The target is a RelE/ParE family toxin from a Phenylobacterium species, the toxin half of a type II toxin-antitoxin pair. The site poses a mixed chemical problem. Along one helix, Lys39, Arg40, Arg42 and Arg43 crowd positive charge together. Close by, the surface changes character: Gln47 is polar, Ala50, Ala51 and Ala52 offer small side chains and some exposed backbone, Asp56 is acidic, and Ser59, Pro60 and Pro61 form a loop and the start of a helix. A binder has to answer the charge on one side and fit a smaller, more varied surface on the other.

The target sequence is: MVRSVSRYSEIVILSWGNDDAKAVFEGRSPRAVPTMILKRARRILAQLNAAAVIGDMGSPPGNMLHKLKGTNTWAVRVNEQHRVTLQWTDEGPEEVRLGDYH

The binder is an 86-residue helical miniprotein. In its starting model, Glu52, Asp54 and Asp55 face the basic patch, while Asn57, Thr58, Leu61, Arg64 and Arg65, all on helix 3, cover the rest.

The starting binder sequence is: MSRRVRITEEFVDELRRRVPGFPRISAEEFRYFVYYVARMMGNDDAGGDVFEEDDINTALLIGRRKGLFPDEYLAELLREFRELLQ

Modelled complex:
């Protein structure tokens, strides 16, 4: 068995851009978040917390990972109306938000 | 809803053949790991040998973070397991 200990094992979500993202990550069901998106939102947040580089969030392809125009913010699609957004830093993801996004 | 995938011995054997860094575990052990991850995500339907493609994806990310295989194989594993679904 090939063993490799990654320095990335210490990367965690560093800060939250809104309370809804934190609540969903922690397994709660905040009122402002439609019940029908909770499972996918939680999955995306778990993926983000497990990512070592931003490119990891490009899989699965349905995440539609992209950088928002004119910003340093990355977006991951939850559905047509909801997204997870974040800033990726050398220390990990920051300002993680779950919200409506036309 | 992502595609549903049957994790068989053949699936695991082929994945290991394509990606040498994939650990030497049985299909049963791999199914148990994916099941565990799926349950953490609130997927109440997880069980048996059929899983959502996206739960397998998440399990590989978590497996890398936990040191179950070298980091350099993650991209290849993500690519190759999807190739097997086609």
């Amino acid at each position: 068995m090939v063993r490799s200990v990654s320095r990335y094992s210490e990367i965690v979500i560093l800060s939250w851009g809104n309370d809804d993202a934190k609540a969903v990550f922690e397994g709660r069901s905040p009122r402002a978040v439609p019940t029908m998106i909770l499972k996918r939102a939680r999955r995306i947040l778990a993926q983000l917390n497990a990512a070592a580089v931003i490119g990891d969030m490009g899989s699965p392809p349905g995440n539609m990972l992209h950088k928002l125009k004119g910003t340093n913010t990355w977006a991951v699609r939850v559905n047509e109306q909801h997204r997870v957004t974040l800033q990726w830093t050398d220390e990990g993801p920051e300002e993680v938000r779950l919200g409506d996004y036309h | 809803m992502s595609r549903r995938v049957r994790i068989t011995e053949e699936f695991v054997d082929e994945l290991r053949r394509r990606v040498p860094g994939f650990p030497r575990i049985s299909a049963e052990e791999f199914r148990y790991f994916v099941y565990y991850v799926a349950r953490m995500m609130g997927n109440d339907d997880a069980g048996g040998d059929v899983f959502e493609e996206d739960d397998i994806n998440t399990a590989l990310l978590i497996g890398r973070r936990k040191g179950l295989f070298p980091d350099e194989y993650l991209a290849e594993l993500l690519r190759e397991f999807r190739e097997l679904l086609q």

Everything below is computed, not measured: a structure prediction model and the score it gives the interface decide each ranking, and no assay is involved. Each round makes one mutation in the baseline, the best design so far, and a mutation is carried forward only if it ranks better.

## Round 1: D55Y

Asp55 sits on the binder's helix 3 and forms a salt bridge with the target's Arg43. Can a large aromatic side chain with no charge take its place?

Result: D55Y ranks far worse, and the baseline stays. The model no longer places the complex with confidence, so there are no new contacts to read. Tyrosine cannot supply the negative charge that pairs with Arg43, which may be part of the problem.

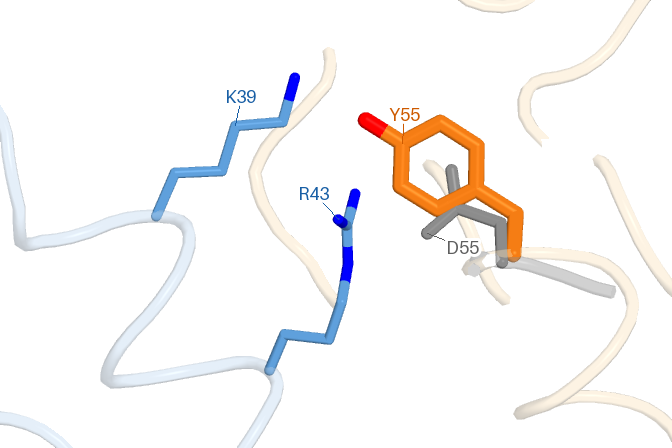
D55Y beside the target's Lys39 and Arg43, with the old side chain in gray, the new one in orange and the target's residues in blue. These views use one predicted model apiece and draw its polar contacts as dashes; the text goes by what most predictions agree on, which may be fewer bonds.

## Round 2: D55P

The same aspartate, still paired with the target's Arg43, now becomes proline. What happens when the replacement is both uncharged and rigid?

Result: This one also ranks far worse and is dropped. Again the predicted pose is too uncertain to interpret. Losing the charge is one likely cost, and proline is also a poor fit within most helices.

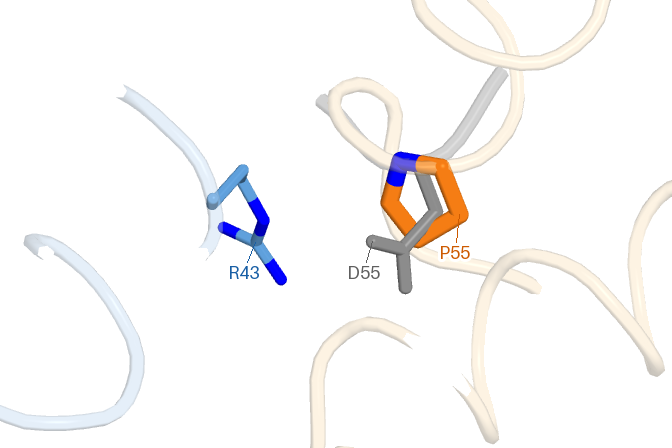
D55P beside the target's Arg43.

## Round 3: R65E

Arg65, further along helix 3, hydrogen-bonds to the backbone of the target's Ala50 and Ala51 and rests against Ala50. Would the opposite charge serve here?

Result: R65E ranks worse, so the baseline is unchanged. The model gives no dependable placement for the new glutamate. A plausible reason is that glutamate, shorter and negatively charged, cannot replace arginine's hydrogen bonds to those backbone positions.

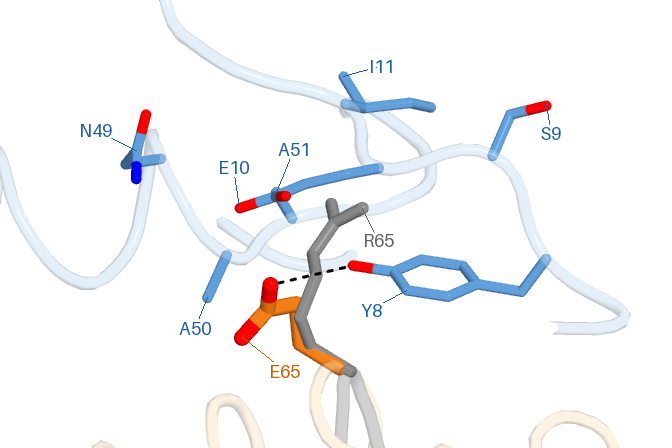
R65E near the target's Tyr8, Ser9, Glu10, Ile11, Asn49, Ala50 and Ala51.

## Round 4: L78I

Leu78 lies on helix 4, at the margin of the interface, where it makes only slight contact with the target's Ser59. Does it matter if its greasy side chain branches at a different point?

Result: It ranks far worse, and leucine stays. Confidence in the complex is lost. So small a contact does not account for so large a drop; a change in how the binder's own helices pack is possible, but the contacts cannot show it.

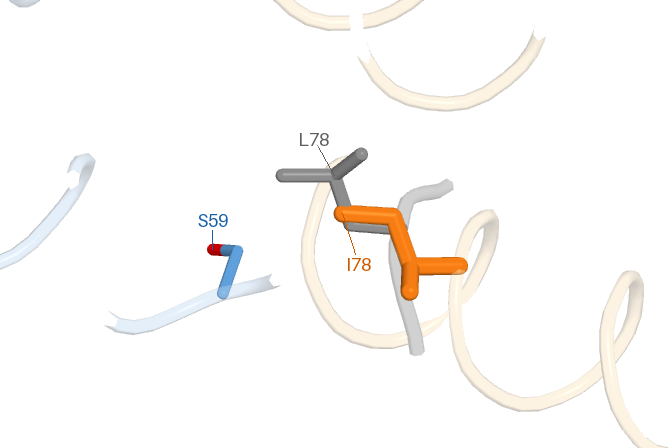
L78I near the target's Ser59.

## Round 5: D55S

Back at Asp55 and its salt bridge with the target's Arg43, the replacement is serine, which is small and polar but neutral. Is polarity enough?

Result: No; D55S ranks far worse, and aspartate remains. Once more there is no reliable pose. Serine might still hydrogen-bond, but it carries no charge to pair with Arg43, which fits the outcome.

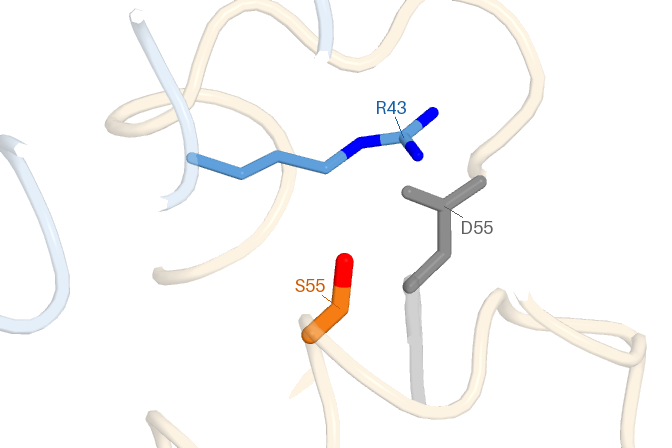
D55S beside the target's Arg43.

## Round 6: N57E

Asn57, on helix 3, hydrogen-bonds to both the side chain and the backbone of the target's Ser59, and packs against Ser59 and Pro60. Can a longer, negatively charged side chain do the same work?

Result: N57E ranks far worse and is set aside. The predicted complex is not confident enough to show what the glutamate touches. Asparagine's neutral amide probably suits this serine and proline surface better than a full charge with no basic partner among its contacts.

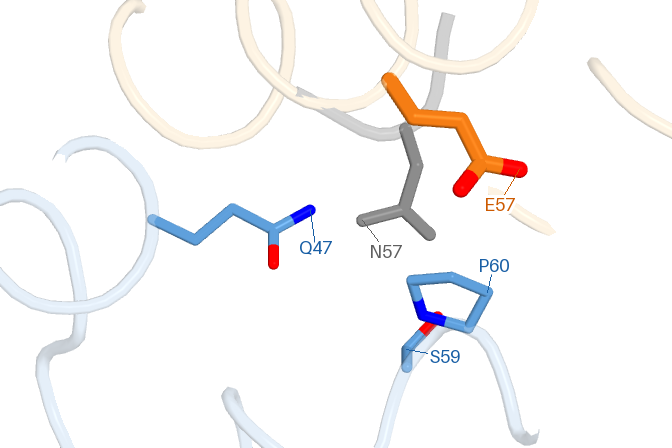
N57E near the target's Gln47, Ser59 and Pro60.

## Round 7: L61Y

Leu61, in the middle of helix 3, packs on the target's Gln47 and Asp56. What does a larger aromatic side chain with a hydroxyl group do there?

Result: L61Y ranks far better and becomes the new baseline. Tyr61 packs on the target's Gln47, Ala50, Ala51, Asp56 and Met57, and hydrogen-bonds to the backbone of Asp56 and Ser59. Asn57 gives up its hydrogen bonds to Ser59 in the process. The likely gain is that tyrosine covers more surface than leucine while adding a polar group.

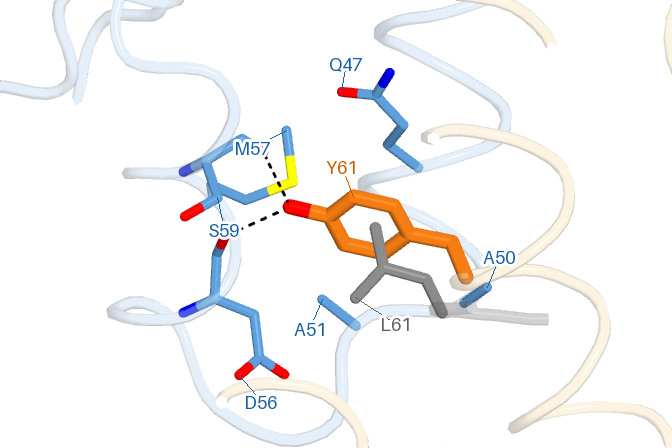
L61Y near the target's Gln47, Ala50, Ala51, Asp56, Met57 and Ser59.

## Round 8: R64K

In the new baseline, the binder's Arg64 hydrogen-bonds to the backbone of the target's Ala50 and packs on Ala52. Is lysine, with the same charge, an adequate stand-in?

Result: R64K ranks far worse, and arginine is kept. Yet Lys64 holds the same listed contacts. Elsewhere, Thr58 no longer packs on the target's Gln47, and the backbone of Met41 picks up a hydrogen bond to Arg42. These small shifts don't explain the size of the drop.

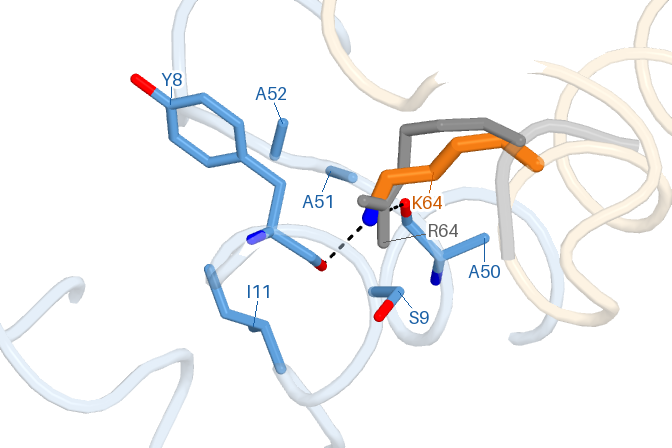
R64K near the target's Tyr8, Ser9, Ile11, Ala50, Ala51 and Ala52.

## Round 9: R65E

The mutation from round 3 returns, now with Tyr61 in place. In this baseline Arg65 packs on the target's Ala50. Does the new setting change the answer?

Result: R65E ranks worse again, and the baseline holds. This time the pose is readable: Glu65 still packs on Ala50, Asp71 gains contact with Ala52, and Asn43 loses its contact with Lys39. The contact at position 65 survives, so the contacts alone give no clear reason.

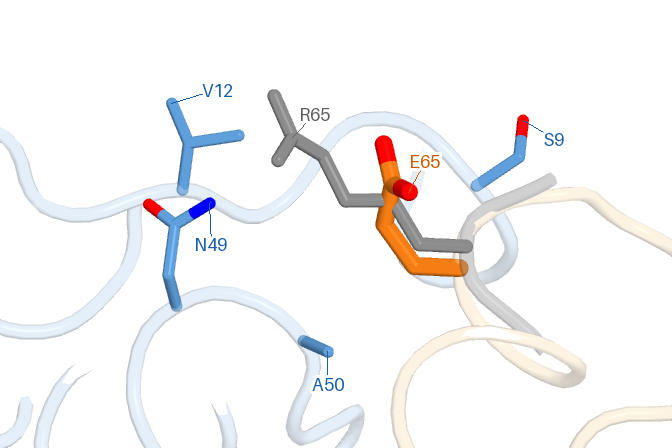
R65E near the target's Ser9, Val12, Asn49 and Ala50.

## Round 10: V19D

Val19 is in a loop of the binder and has no steady contact with the target. Can a hydrophobic residue there become a charged one without consequence?

Result: V19D ranks far worse and goes no further. The model loses confidence in the complex. With no target contact to lose, the cause may lie within the binder, where a charge could disturb a hydrophobic setting, but that remains a guess.

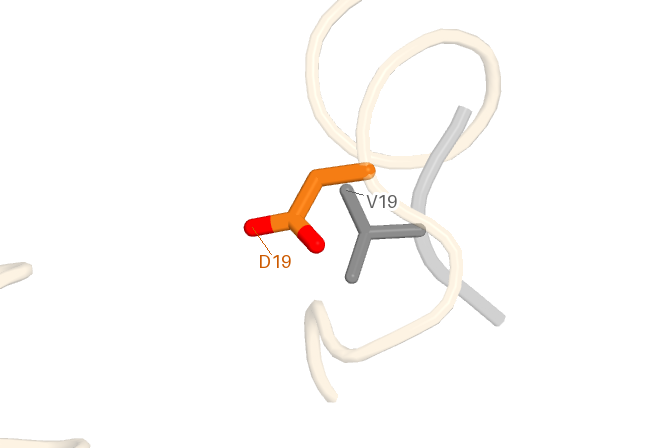
V19D, a position with no target residue close enough to be drawn.

## Round 11: E52W

Glu52, on the binder's second strand, forms salt bridges with the target's Lys39 and Arg43. Could a broad aromatic ring cover these basic residues instead?

Result: E52W ranks far worse, and glutamate stays. Trp52 finds no lasting contact with the target. Met41 no longer packs on Arg42, Asn43 loses Lys39 and Thr58 loses Gln47, while the backbone of Gly42 gains a hydrogen bond to Lys39. Tryptophan has no negative charge to offer the basic pair, which probably matters.

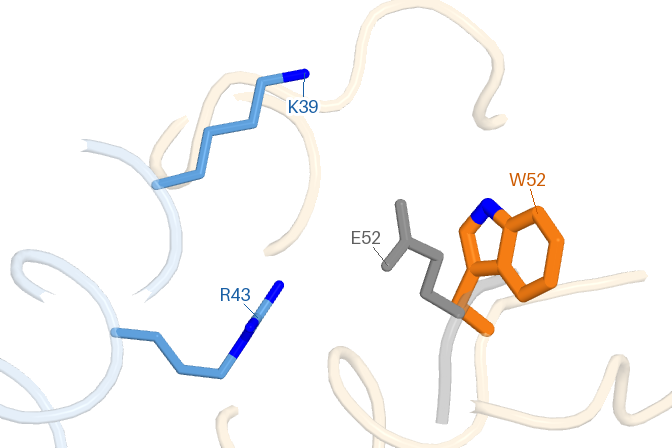
E52W near the target's Lys39 and Arg43.

## Round 12: D55E

Asp55 still holds its salt bridge with the target's Arg43. Glutamate keeps the charge and adds one carbon of length. Is the charge all that counts?

Result: Apparently not, since D55E ranks far worse and aspartate remains. No trustworthy pose emerges. Taken with the neutral replacements, this suggests that length matters here as well as charge.

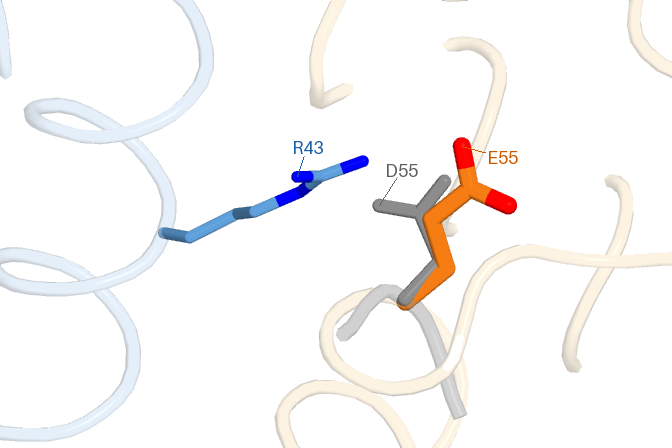
D55E beside the target's Arg43.

## Round 13: M41V

Met41, on helix 2, packs on the target's Arg42, Arg43 and Ala46. What if this long, flexible side chain is cut back to a compact, branched one?

Result: M41V ranks better and joins the baseline. Val41 keeps its packing on Arg42 and Arg43 but gives up Ala46. The gain therefore doesn't come from added contacts; a stiffer side chain that has less freedom to lose may be part of it.

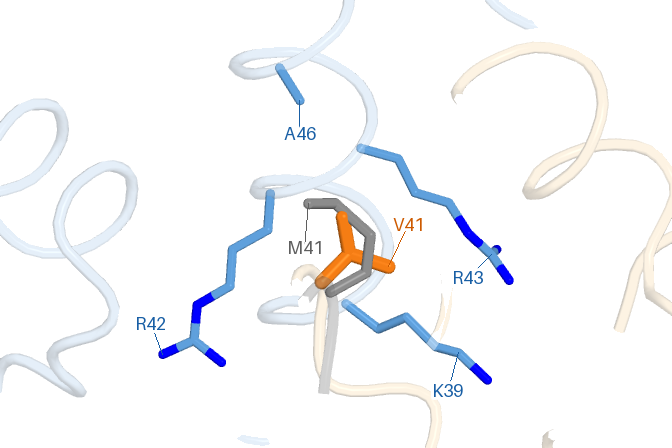
M41V near the target's Lys39, Arg42, Arg43 and Ala46.

## Round 14: R64I

Arg64 now hydrogen-bonds to the backbone of the target's Tyr8 and Ala50 and packs on Ala52. Can a purely hydrophobic residue hold this spot?

Result: R64I ranks far worse, so arginine stays. The whole pose shifts, and Ile64 has no steady contact with the target. Tyr61 moves off Ala51 and onto Pro60, Asn57 loses Pro60, Thr58 loses Gln47, and the binder's Tyr36 reaches the target's Val5. Isoleucine's side chain cannot make arginine's hydrogen bonds, a likely contributor.

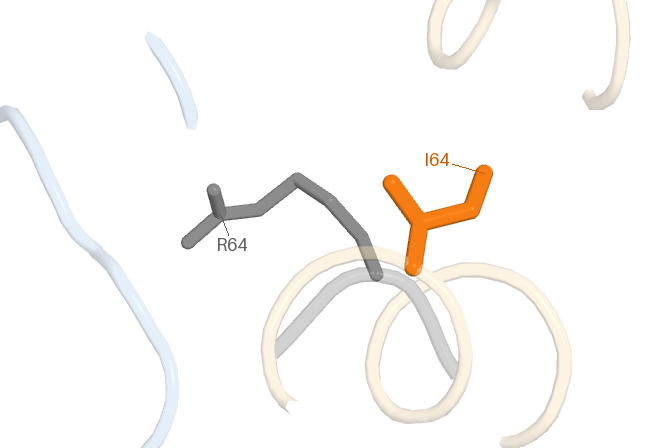
R64I, with the old binder laid onto the new pose and no target residue close enough to be drawn.

## Round 15: Y61W

Tyr61 packs on the target's Gln47, Ala50, Ala51, Asp56 and Met57, and hydrogen-bonds to the backbone of Asp56, Met57 and Ser59. Would a still larger aromatic residue do more?

Result: Y61W ranks far worse, and tyrosine holds its place. The complex loses its confident placement. Tryptophan is bulkier and lacks the hydroxyl, so either size or lost hydrogen bonding could be to blame.

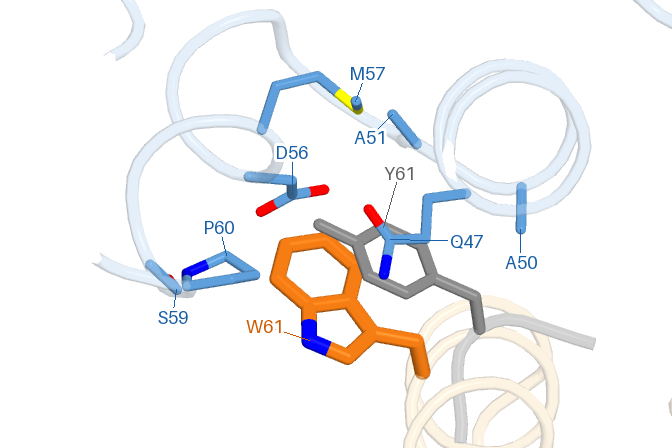
Y61W near the target's Gln47, Ala50, Ala51, Asp56, Met57, Ser59 and Pro60.

## Round 16: K66L

Lys66, on helix 3, has no steady contact with the target. Does swapping its charge for a hydrophobic side chain make any difference?

Result: K66L ranks better and is carried forward. Leu66 makes no steady contact either, and the only listed change is a loss, Asp71's hydrogen bond to the backbone of Ser9. The interface offers no explanation for the gain.

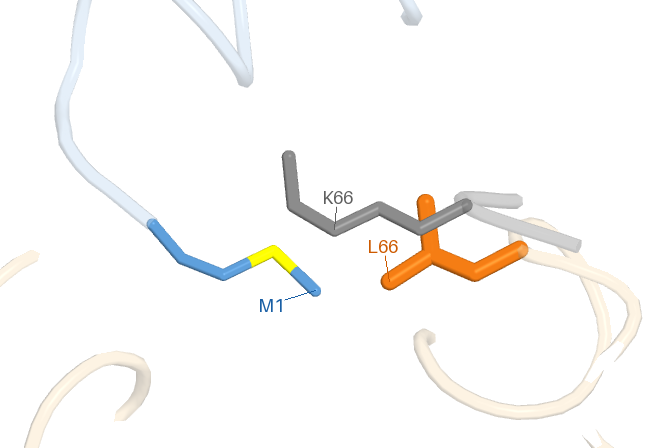
K66L, with the target's Met1 as the nearby residue.

## Round 17: Y61I

Tyr61 has the same broad set of contacts as in round 15. How much survives if a branched aliphatic residue replaces the ring?

Result: Y61I ranks worse, and the baseline stays. Ile61 packs only on the target's Gln47 and Ala50. Asn57 regains its hydrogen bonds to Ser59 and Asp54 gains a salt bridge with Arg43, but Thr58 loses its hydrogen bond to Gln47 and Leu74 its contact with Asp56. Those gains evidently don't make up for what the smaller, nonpolar side chain gives up.

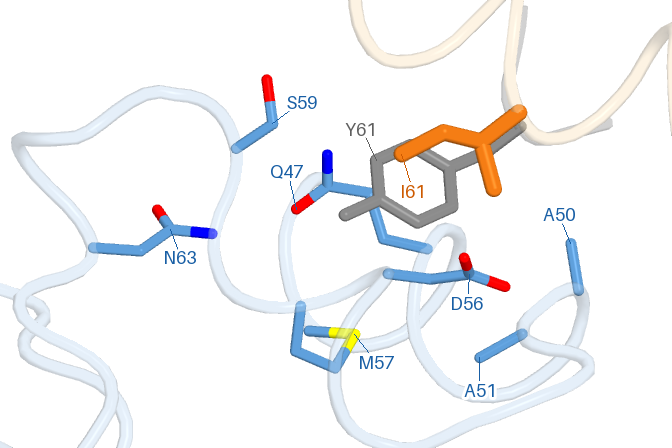
Y61I near the target's Gln47, Ala50, Ala51, Asp56, Met57, Ser59 and Asn63.

## Round 18: Y61T

Threonine keeps a hydroxyl at position 61 but drops the aromatic ring that spreads over the target's Gln47, Ala50, Ala51, Asp56 and Met57. Is the hydroxyl enough?

Result: It isn't; Y61T ranks far worse and is discarded. Thr61 packs on Ala50 alone. Asn57 again hydrogen-bonds to Ser59, and Arg65 to the backbone of Asn49. Threonine is probably too small to cover this surface.

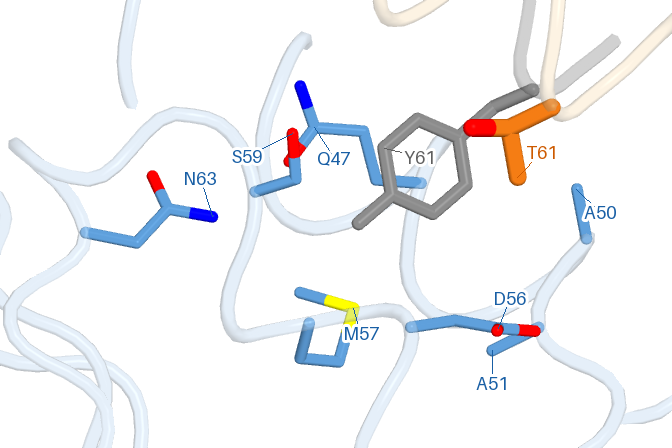
Y61T near the target's Gln47, Ala50, Ala51, Asp56, Met57, Ser59 and Asn63.

## Round 19: I62Y

Ile62, next along helix 3, makes only light contact with the target's Ala46 and Ala50. Tyrosine has already been tried one position earlier; what does it do here?

Result: I62Y ranks far worse, and isoleucine remains. Tyr62 does pack on Ala46 and Ala50, and Asp54 gains a salt bridge with Arg43, but Arg65 loses its contact with Val12. More contact at this position comes with a poorer ranking, perhaps because the bulkier ring is hard to accommodate.

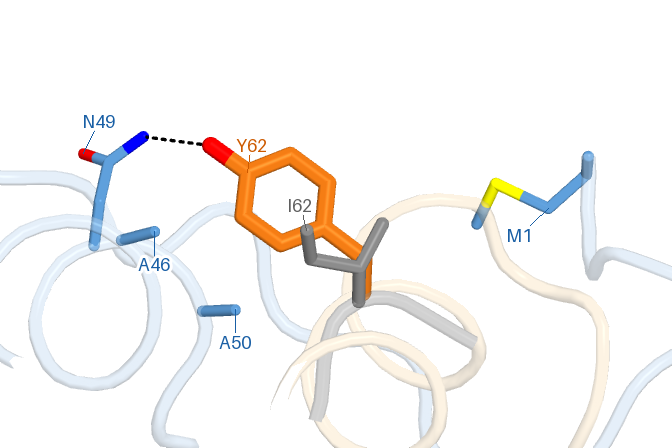
I62Y near the target's Met1, Ala46, Asn49 and Ala50.

## What this target wants from a binder

The best design carries L61Y, M41V and K66L, and ranks far better than the start, with a confidently predicted interface.

The final binder sequence is: MSRRVRITEEFVDELRRRVPGFPRISAEEFRYFVYYVARMVGNDDAGGDVFEEDDINTALYIGRRLGLFPDEYLAELLREFRELLQ

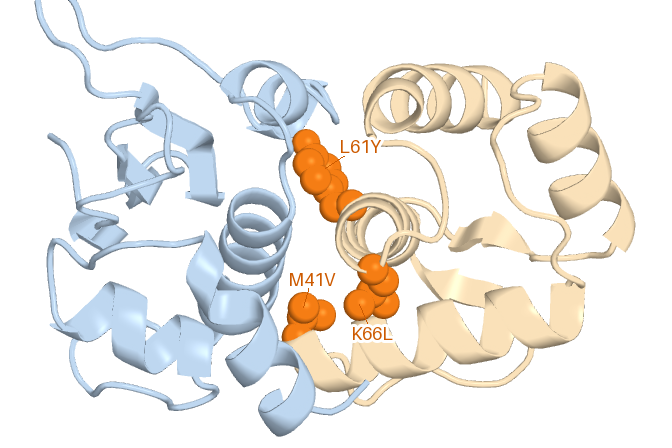
The whole final complex, with the target in pale blue, the binder in pale orange and the side chains that differ from the start as orange spheres.

The predictions favor a binder that meets the target's two surfaces differently. Against Lys39 and Arg43, they favor acids: Glu52 bridges both, and Asp55 pairs with Arg43. Position 55 is especially strict, since tyrosine, proline, serine and even glutamate all rank far worse. At 52 only tryptophan was tried, so the lesson there is narrower. Nearby, a compact valine at 41 is preferred to methionine.

Position 61 is the center of the other surface. It favors tyrosine, which combines a broad ring with hydrogen bonding to the backbone of Asp56, Met57 and Ser59. Leucine, isoleucine and threonine cover less, and tryptophan fares no better for being larger. Beside it, arginine is favored at 64, where neither lysine nor isoleucine substitutes, and at 65, where glutamate ranks worse in two different baselines. Asparagine is preferred to glutamate at 57, though that was tested only before Tyr61 arrived.

Some preferences lie outside the main contacts: Leu66 over lysine, Leu78 over isoleucine, Ile62 over tyrosine and Val19 over aspartate. The interface doesn't explain these well, so they are best treated as observations. What to avoid is clearer: removing the acids that face the basic patch, shrinking the side chain at 61, or assuming that a similar charge or an extra contact will be enough.